A minibinder for a plant yippee-like protein

A leucine on a loop was the landmark of this site on the target, Protein yippee-like from flowering plants (Mesangiospermae). The starting design, a helical minibinder of 94 residues, gathered side chains around that leucine and laid its fourth helix across a neighbouring patch rich in aromatic residues. All structures and binding effects described here were predicted by computation, and none was measured in an experiment.

Target sequence: MGRIFVVELEGRSYRCRFCKTHLALVSDVFSKAFHSRRGKAYLFNKAVNVNVGTLEERMMLSGLHTVGDLYCCCCGQIVGWKYEVAHEKSQQYKEGKCVLERVCIVDEPDFCSEFYIDTCPTVTVSDSEDA

Starting binder sequence: ESYEELVRRFRERFYRFESAEEYAEFFDYAIERFGGELRRFARRVREAMEELLEERRGESPEERLEALRIWLDFQFDGYGLDRELLRLFLELLQ

The predicted pose of the binder on its target:
């Protein structure tokens, strides 16, 4: 297992519920008022510390999109999905936006400060194995 | 009929509403006509729509309608309507 590079967000953030890694700033919330079939979900302009899984084309009610599941880069848990491509011009404003599922995130920034205080935006890595 | 064709017909009819009030009336009607999960979904959409429009009550009718349509696009993308459910929505849009 190689090193894990994480970004520490400056300001109030949502974090992975499983490993507490920063995922998105509260200021990057586009909207909180969504319900997927799996529960509540929040829409963000961007997220950090996530890996995009296999991309797939979906005919959505707003048109054809290419989307991918989002995985926390630190623990590997799925946390949501991302609009990678919007194939209709009118929908291109969606590209890059990320959906994070409410059950996969927490908003406890003060709790986590002692947790990963050594993480920084320029790569500072810990020497650890995935377990 | 293919799912893509159903989606095209849905988009053609659903985005013909010319005001936020017409969308609100449609969802009020849907809440009355749907049962089960769809009714709960329509009710949650209607309630969230009210909050969105309240936050924007100082904006022009055109700005509020645009914001609502954008929000609805994301909401339907996230919920996902299969063929059967989409057909039920199309019946209400007639």
């Amino acid at each position: 297992m190689g090193r894990i590079f994480v970004v520490e967000l400056e300001g109030r953030s949502y974090r992975c519920r499983f490993c507490k890694t920063h995922l998105a700033l509260v200021s990057d919330v586009f909207s909180k008022a969504f319900h997927s079939r799996r529960g509540k979900a929040y829409l963000f302009n961007k997220a950090v510390n996530v890996n995009v899984g296999t991309l797939e084309e979906r005919m959505m009610l707003s048109g054809l999109h290419t989307v991918g599941d989002l995985y926390c880069c630190c623990c590997g848990q799925i946390v949501g999905w991302k609009y990678e491509v919007a194939h209709e011009k009118s929908q291109q404003y969606k590209e890059g936006k990320c959906v994070l599922e409410r059950v996969c995130i927490v908003d406890e920034p003060d709790f986590c400060s002692e947790f990963y205080i050594d993480t920084c935006p320029t790569v500072t890595v810990s020497d650890s194995e995935d377990a | 009929e293919s799912y893509e064709e159903l989606v095209r017909r849905f988009r053609e009819r659903f985005y013909r509403f010319e005001s936020a009030e017409e969308y609100a009336e449609f969802f009020d009607y849907a809440i009355e006509r749907f049962g089960g999960e769809l009714r709960r979904f329509a009710r949650r959409v209607r309630e969230a729509m009210e909050e969105l429009l309240e936050e924007r009550r100082g904006e022009s009718p055109e700005e509020r309608l645009e914001a609502l349509r954008i929000w609805l696009d994301f909401q339907f993308d996230g919920y996902g309507l299969d063929r059967e459910l989409l057909r039920l929505f199309l019946e209400l849009l007639q």

Each variant carried one or more replacements in the binder and was compared with the working design, meaning the best design up to that point.

1. When Phe10Tyr was applied to the binder, predicted binding went down sharply. Phe10, on helix 1, had rested against the landmark leucine, target Leu61, and with tyrosine there the binder could not be placed reliably. The only chemical difference was a hydroxyl, which may have been costly to bury in nonpolar surroundings.

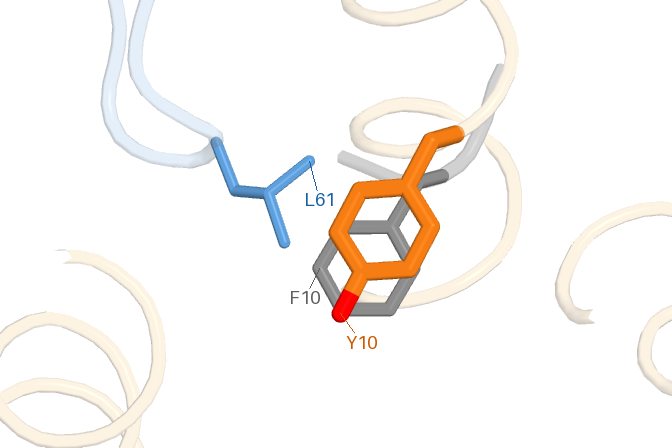
Phe10Tyr beside target Leu61, with the old side chain in gray, the new one in orange and the target in blue. Each close-up shows one of several predicted models, with close polar atoms joined by dashes; the text counts only contacts that most of the models share.

2. With Arg11Phe/Gly80Tyr, affinity was expected to decrease greatly. Arg11 had lain against target Leu61 and Ser62 and formed a salt bridge with Glu88, while the backbone of Gly80 had hydrogen-bonded to target Arg37. No dependable complex emerged. Lost polar contact at position 11 or added bulk at position 80 could have been responsible, but the pair did not separate them.

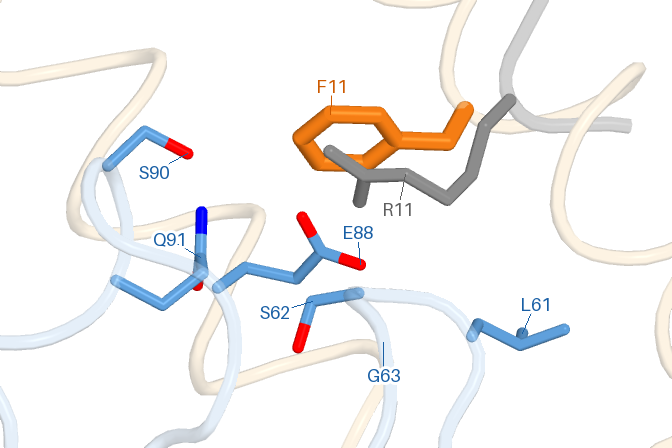
Arg11Phe with target Leu61, Ser62, Gly63 and Glu88.

3. Here Trp71Phe/Leu85Glu raised predicted binding. Trp71 had covered target Ala33 and Phe34, whereas the smaller phenylalanine only grazed Ala33. Leu85 had hardly reached target Arg37, but glutamate formed a salt bridge with it. Binder Gln75 also moved its hydrogen bond from the backbone of target His35 to that of Ala33. The new charge pair was a plausible contributor, although neither replacement was tested alone. Both entered the working design.

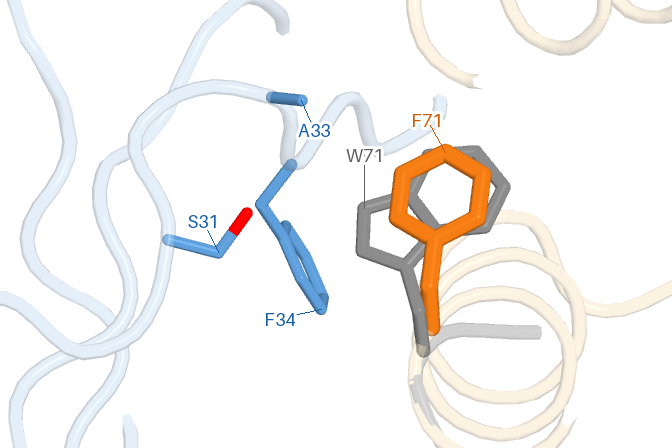
Trp71Phe with target Ser31, Ala33 and Phe34.

4. The Phe76Val variant was compared with the working design, and its predicted binding was judged about equivalent. Valine met target Leu61 as phenylalanine had, suggesting that a smaller hydrophobic group sufficed. Elsewhere, binder Asp73 gained contact with target Tyr93, while binder Gln75 lost its bond to target Ala33 and binder Asp77 its packing against target Tyr83. Phe76 was retained.

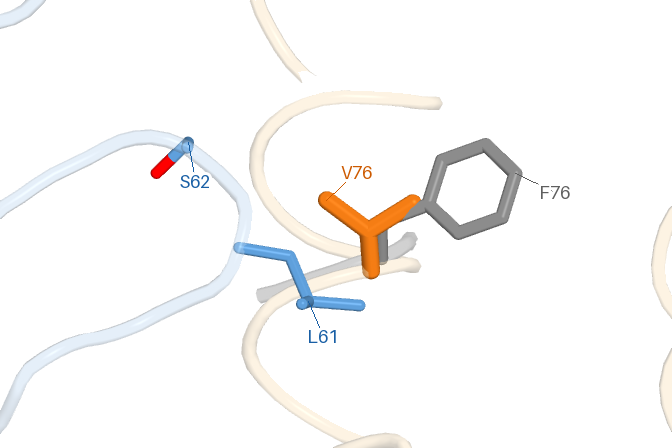
Phe76Val with target Leu61 and Ser62.

5. As a variant of the working design, Leu86Trp was predicted to be a much weaker binder. On helix 5, Leu86 had only brushed target Leu61. Tryptophan pressed against it, and binder Tyr79 gained a hydrogen bond to target Arg37. However, binder Leu81 came away from Leu61, and binder Ile70 from target Tyr93. The large ring may have won its contact by disturbing the surrounding fit, and leucine stayed.

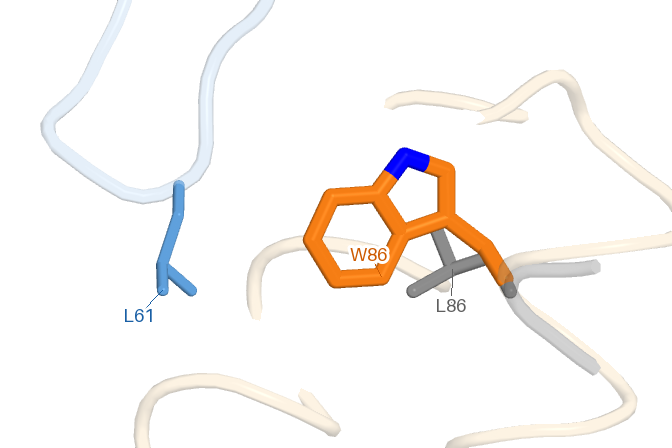
Leu86Trp beside target Leu61, with the old binder laid onto the new pose.

6. When Arg11Leu was applied, modelled binding fell steeply. In the working design, Arg11 had touched target Leu61 and Ser62 and donated a hydrogen bond to the Leu61 backbone. Leucine kept only the packing against Leu61. This suggested that the position needed a polar group able to reach the loop's backbone, so hydrophobic contact alone was a poor substitute.

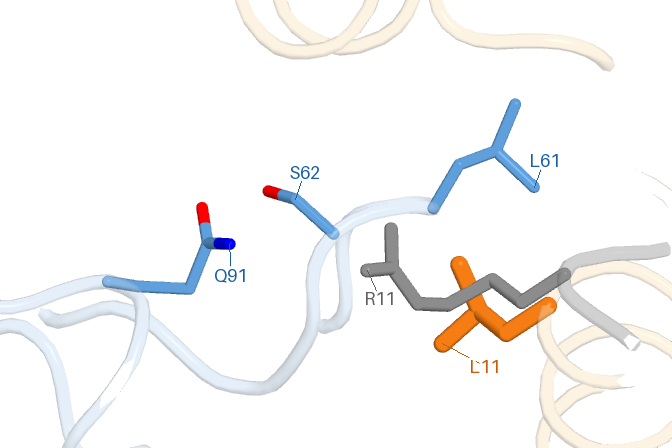
Arg11Leu with target Leu61, Ser62 and Gln91.

7. With Asp73Ser, affinity was expected to increase greatly. Asp73, on helix 4, had leaned on target Ser62, whereas serine hydrogen-bonded to target Gln91 and Lys94. Binder Asp77 gained a bond to the backbone of target Leu61, and binder Gln75 switched back from target Ala33 to His35. Either the new bonds or the removal of a negative charge close to Asp77 could have helped. Ser73 was carried forward.

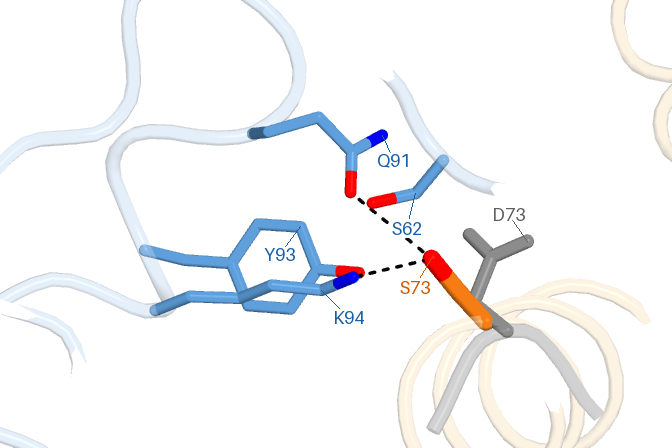
Asp73Ser with target Ser62, Gln91, Tyr93 and Lys94.

8. Here Ala48Glu kept predicted binding roughly steady. From helix 3, glutamate settled against target Ala33, which alanine had scarcely reached, but binder Phe71 lost its contact there. Hydrogen bonds to the target's backbone also shifted: binder Gln75 traded His35 for Ala33, binder Tyr79 gained His35, and binder Asp77 lost Leu61. Gains and losses apparently cancelled, and Ala48 remained.

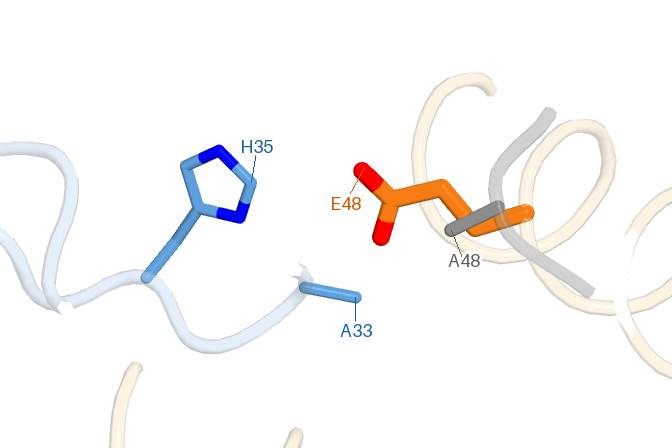
Ala48Glu with target Ala33 and His35.

9. The Asp77Asn variant was set against the working design, and its computed binding was far worse. Asp77 had anchored a polar network on the target, with a salt bridge to Lys94 and hydrogen bonds to Ser62, Tyr83 and the backbone of Leu61 and Ser62. It had also packed against Met60 and Tyr83. Asparagine, although almost the same size, gave no trustworthy bound arrangement. The network probably depended on the carboxylate, with its negative charge and paired acceptor oxygens.

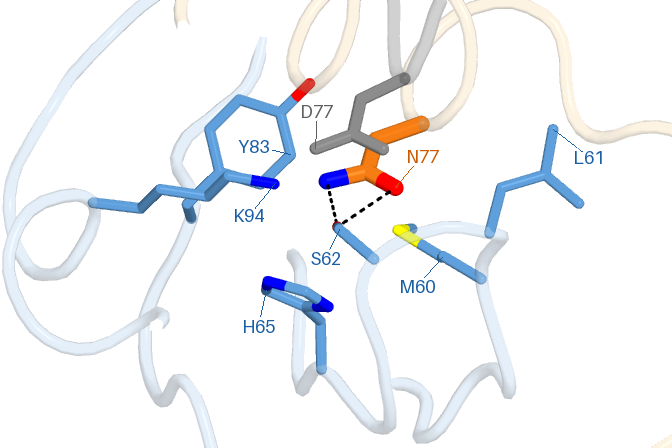
Asp77Asn with target Met60, Leu61, Ser62, Tyr83 and Lys94.

10. As a variant of the working design, Tyr15Leu was predicted to be a weaker binder. Tyr15, on helix 1, had made only glancing contact with target Leu61 and Ser62. Leucine made no lasting contact, and binder Arg11 drew away from target Gly63. The tyrosine may have helped position Arg11, though such light contacts did not fully explain the loss.

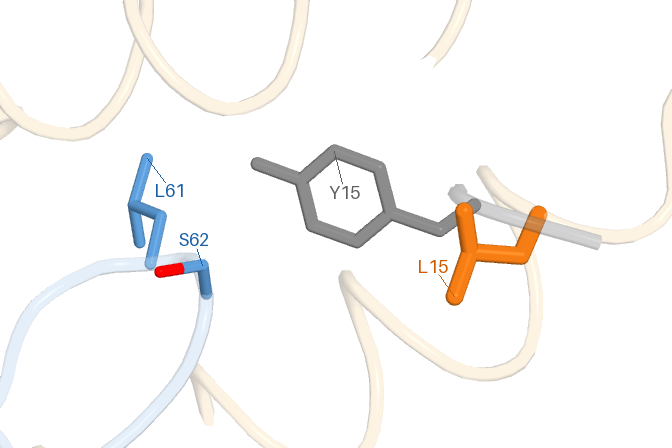
Tyr15Leu with target Leu61 and Ser62.

11. When Gln75Met/Asp77Leu was applied, predicted binding dropped heavily. Gln75 had lain against target Phe34 and bonded to the backbone of His35, while Asp77 had tied together target Ser62, Tyr83 and Lys94. Nonpolar side chains could not reproduce those bonds, and the binder's placement became uncertain. Given the asparagine result, losing Asp77 may have been enough, so the effect of Met75 remained unknown.

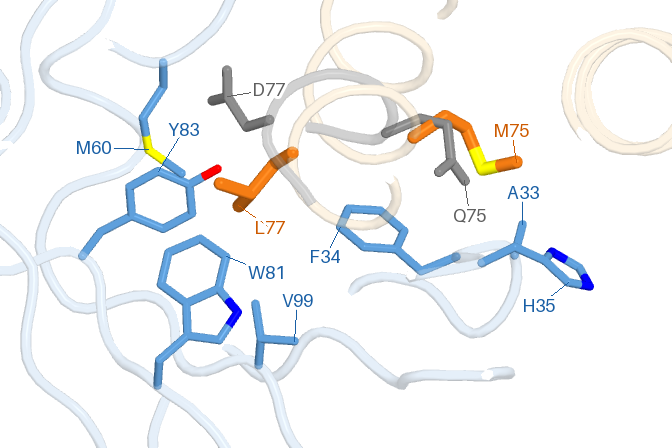
Gln75Met/Asp77Leu laid onto the earlier design's pose, with target Phe34, His35, Met60 and Tyr83.

12. With Ala42Met/Phe74Ala, affinity was expected to decrease sharply. Phe74 had nestled among target Phe30, Phe34, Leu43, Tyr83, Tyr93, Lys94 and Lys97, a pocket whose rings and aliphatic chains suited a phenyl group. Ala42, on helix 3, had made no consistent target contact. The variant yielded no convincing complex. Emptying the pocket was the likelier cause, but methionine might also have disturbed the binder's own packing.

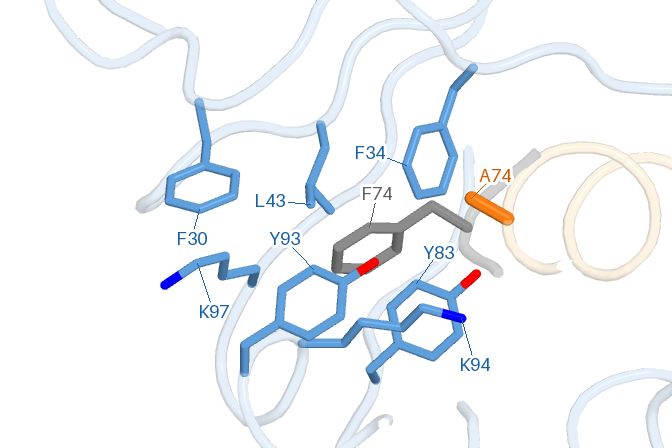
Phe74Ala among target Phe30, Phe34, Leu43, Tyr83, Tyr93, Lys94 and Lys97.

13. Here Gly78Ile raised modelled binding. Gly78 had only skimmed target Ser36 and Trp81, whereas isoleucine packed against Phe34, Ser36 and Val99. New hydrogen bonds joined the backbone of binder Ser73 to target Lys94 and binder Tyr79 to target Arg37, although binder Glu37 lost its salt bridge to that arginine. Isoleucine probably filled a vacant, largely hydrophobic space, and replacing glycine may also have steadied helix 4. Ile78 joined the working design.

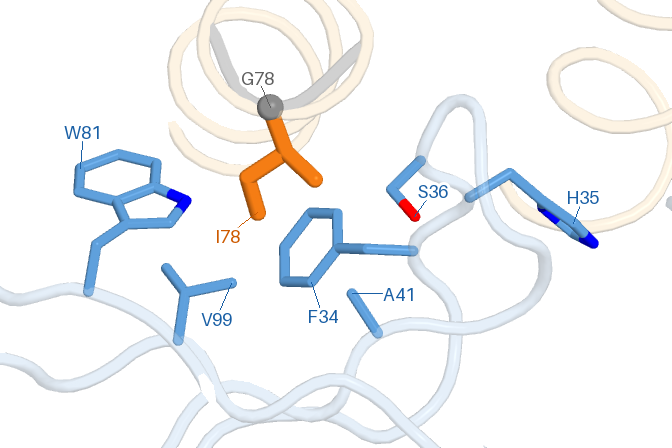
Gly78Ile with target Phe34, Ser36, Trp81 and Val99.

14. The Arg44Leu variant was weighed against the working design, and its predicted binding was much the same. From helix 3, leucine lay against target His35 just as arginine had, so this contact did not seem to need a positive charge. The replacement was not adopted.

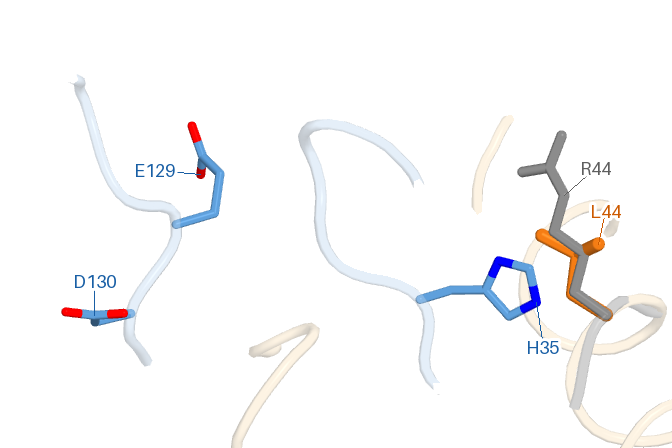
Arg44Leu with target His35, Glu129 and Asp130.

15. As a variant of the working design, Arg11Gln was predicted to be about as effective a binder. Arg11 had stretched along target Leu61, Ser62 and Gly63, bonding to the Ser62 backbone and forming a salt bridge with Glu88. Glutamine gave up the salt bridge but packed against Leu61 and hydrogen-bonded to its backbone. Set beside the leucine result, this suggested that a bond to the loop mattered more than charge. Arg11 was kept.

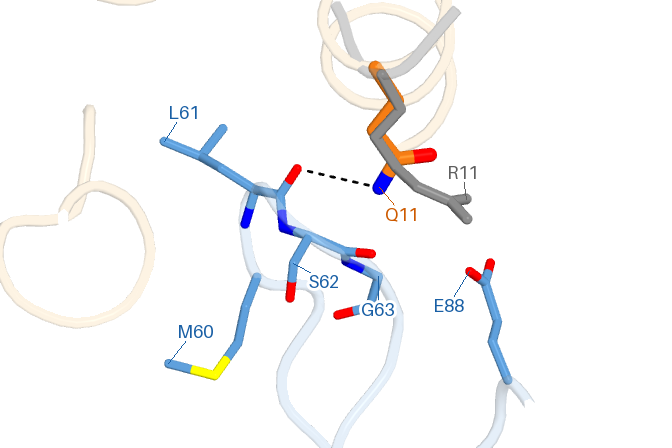
Arg11Gln with target Leu61, Ser62, Gly63 and Glu88.

16. When Ser73Lys was applied, computed binding stayed nearly flat. Lysine rested on target Ser62 and lacked serine's bonds to Gln91 and Lys94. Binder Tyr15 gained contacts with target Leu61 and Ser62, while binder Tyr3 and Arg11 lost packing against target Met59 and Glu88, respectively. Since serine's bonds proved dispensable here, its earlier advantage may have come mostly from removing aspartate. Ser73 stayed.

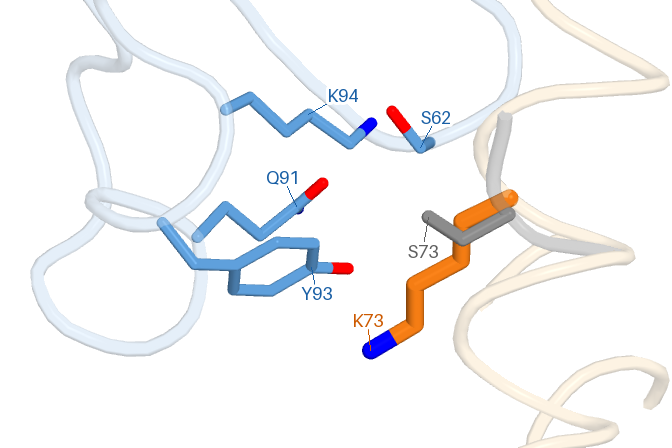
Ser73Lys with target Ser62, Gln91, Tyr93 and Lys94.

17. With Tyr3Arg, affinity was expected to stay about level. Near the start of helix 1, Tyr3 had packed against target Met59, and arginine hydrogen-bonded to that residue's backbone instead. Binder Arg11 lost its packing against target Glu88. One kind of contact seemed to stand in for another, and the working design was unchanged.

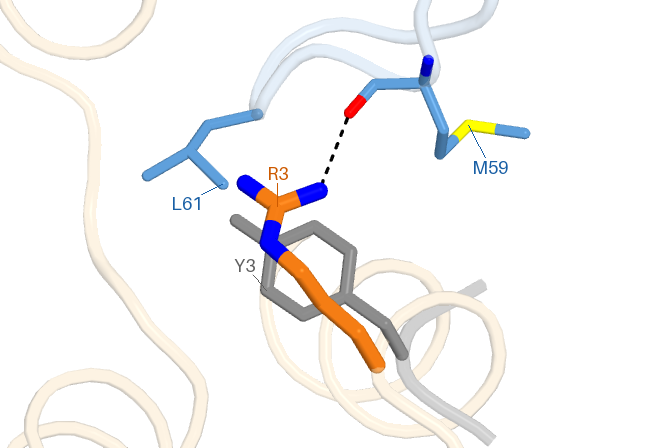
Tyr3Arg with target Met59 and Leu61.

18. Here Arg44Asp/Gly80Val kept predicted binding about steady. Aspartate still touched target His35, and valine preserved the loop's backbone bond to target Arg37, which evidently did not require glycine. Binder Glu37 regained its salt bridge to that arginine, perhaps offsetting lost packing at target Met59 and Glu88 and the lost bond from binder Asp77 to target Leu61. Neither replacement was carried forward.

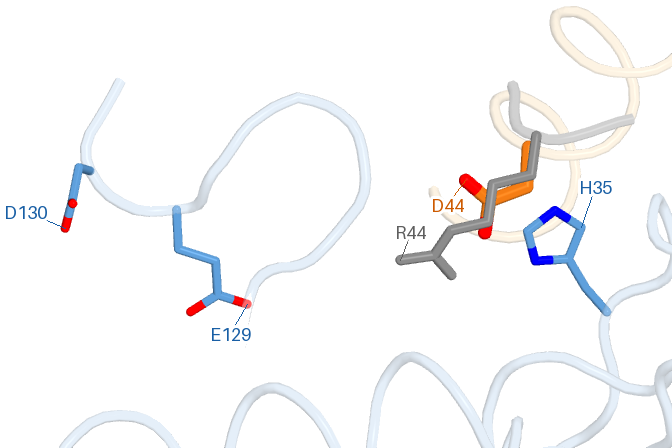
Arg44Asp with target His35, Glu129 and Asp130.

The best design overall was variant 13, which carried Trp71Phe/Asp73Ser/Gly78Ile/Leu85Glu. Its predicted binding was far better than that of the starting design, and its interface was modelled with confidence.

Final binder sequence: ESYEELVRRFRERFYRFESAEEYAEFFDYAIERFGGELRRFARRVREAMEELLEERRGESPEERLEALRIFLSFQFDIYGLDREELRLFLELLQ

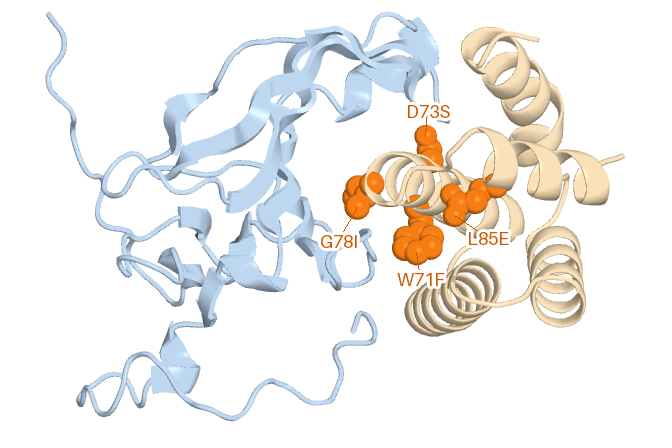
The whole final complex, with the target in pale blue, the binder in pale orange and the side chains of Trp71Phe/Asp73Ser/Gly78Ile/Leu85Glu as orange spheres.

Taken together, the predictions favored an interface carried by the binder's helix 4. They called for aspartate at position 77 to engage target Ser62, Tyr83 and Lys94, and isoleucine at 78 to reach target Phe34 and Val99. Phenylalanine at 74 suited the aromatic pocket, although it was only removed alongside another replacement. At 73, serine was preferred to aspartate, and lysine served about as well as serine. Phe71 and Glu85 were favored as a pair, with the glutamate facing target Arg37.

Around target Leu61, the predictions favored the binder's Phe10, Tyr15 and Leu86, together with a hydrogen-bond donor such as arginine or glutamine at position 11. Binder positions 3, 44, 48 and 76 tolerated the alternatives tried, and 80 accepted valine. The changes to avoid, by these predictions, were an added hydroxyl at 10, a nonpolar side chain at 11, leucine at 15, a bulky ring at 86, an emptied pocket at 74 and loss of the carboxylate at 77.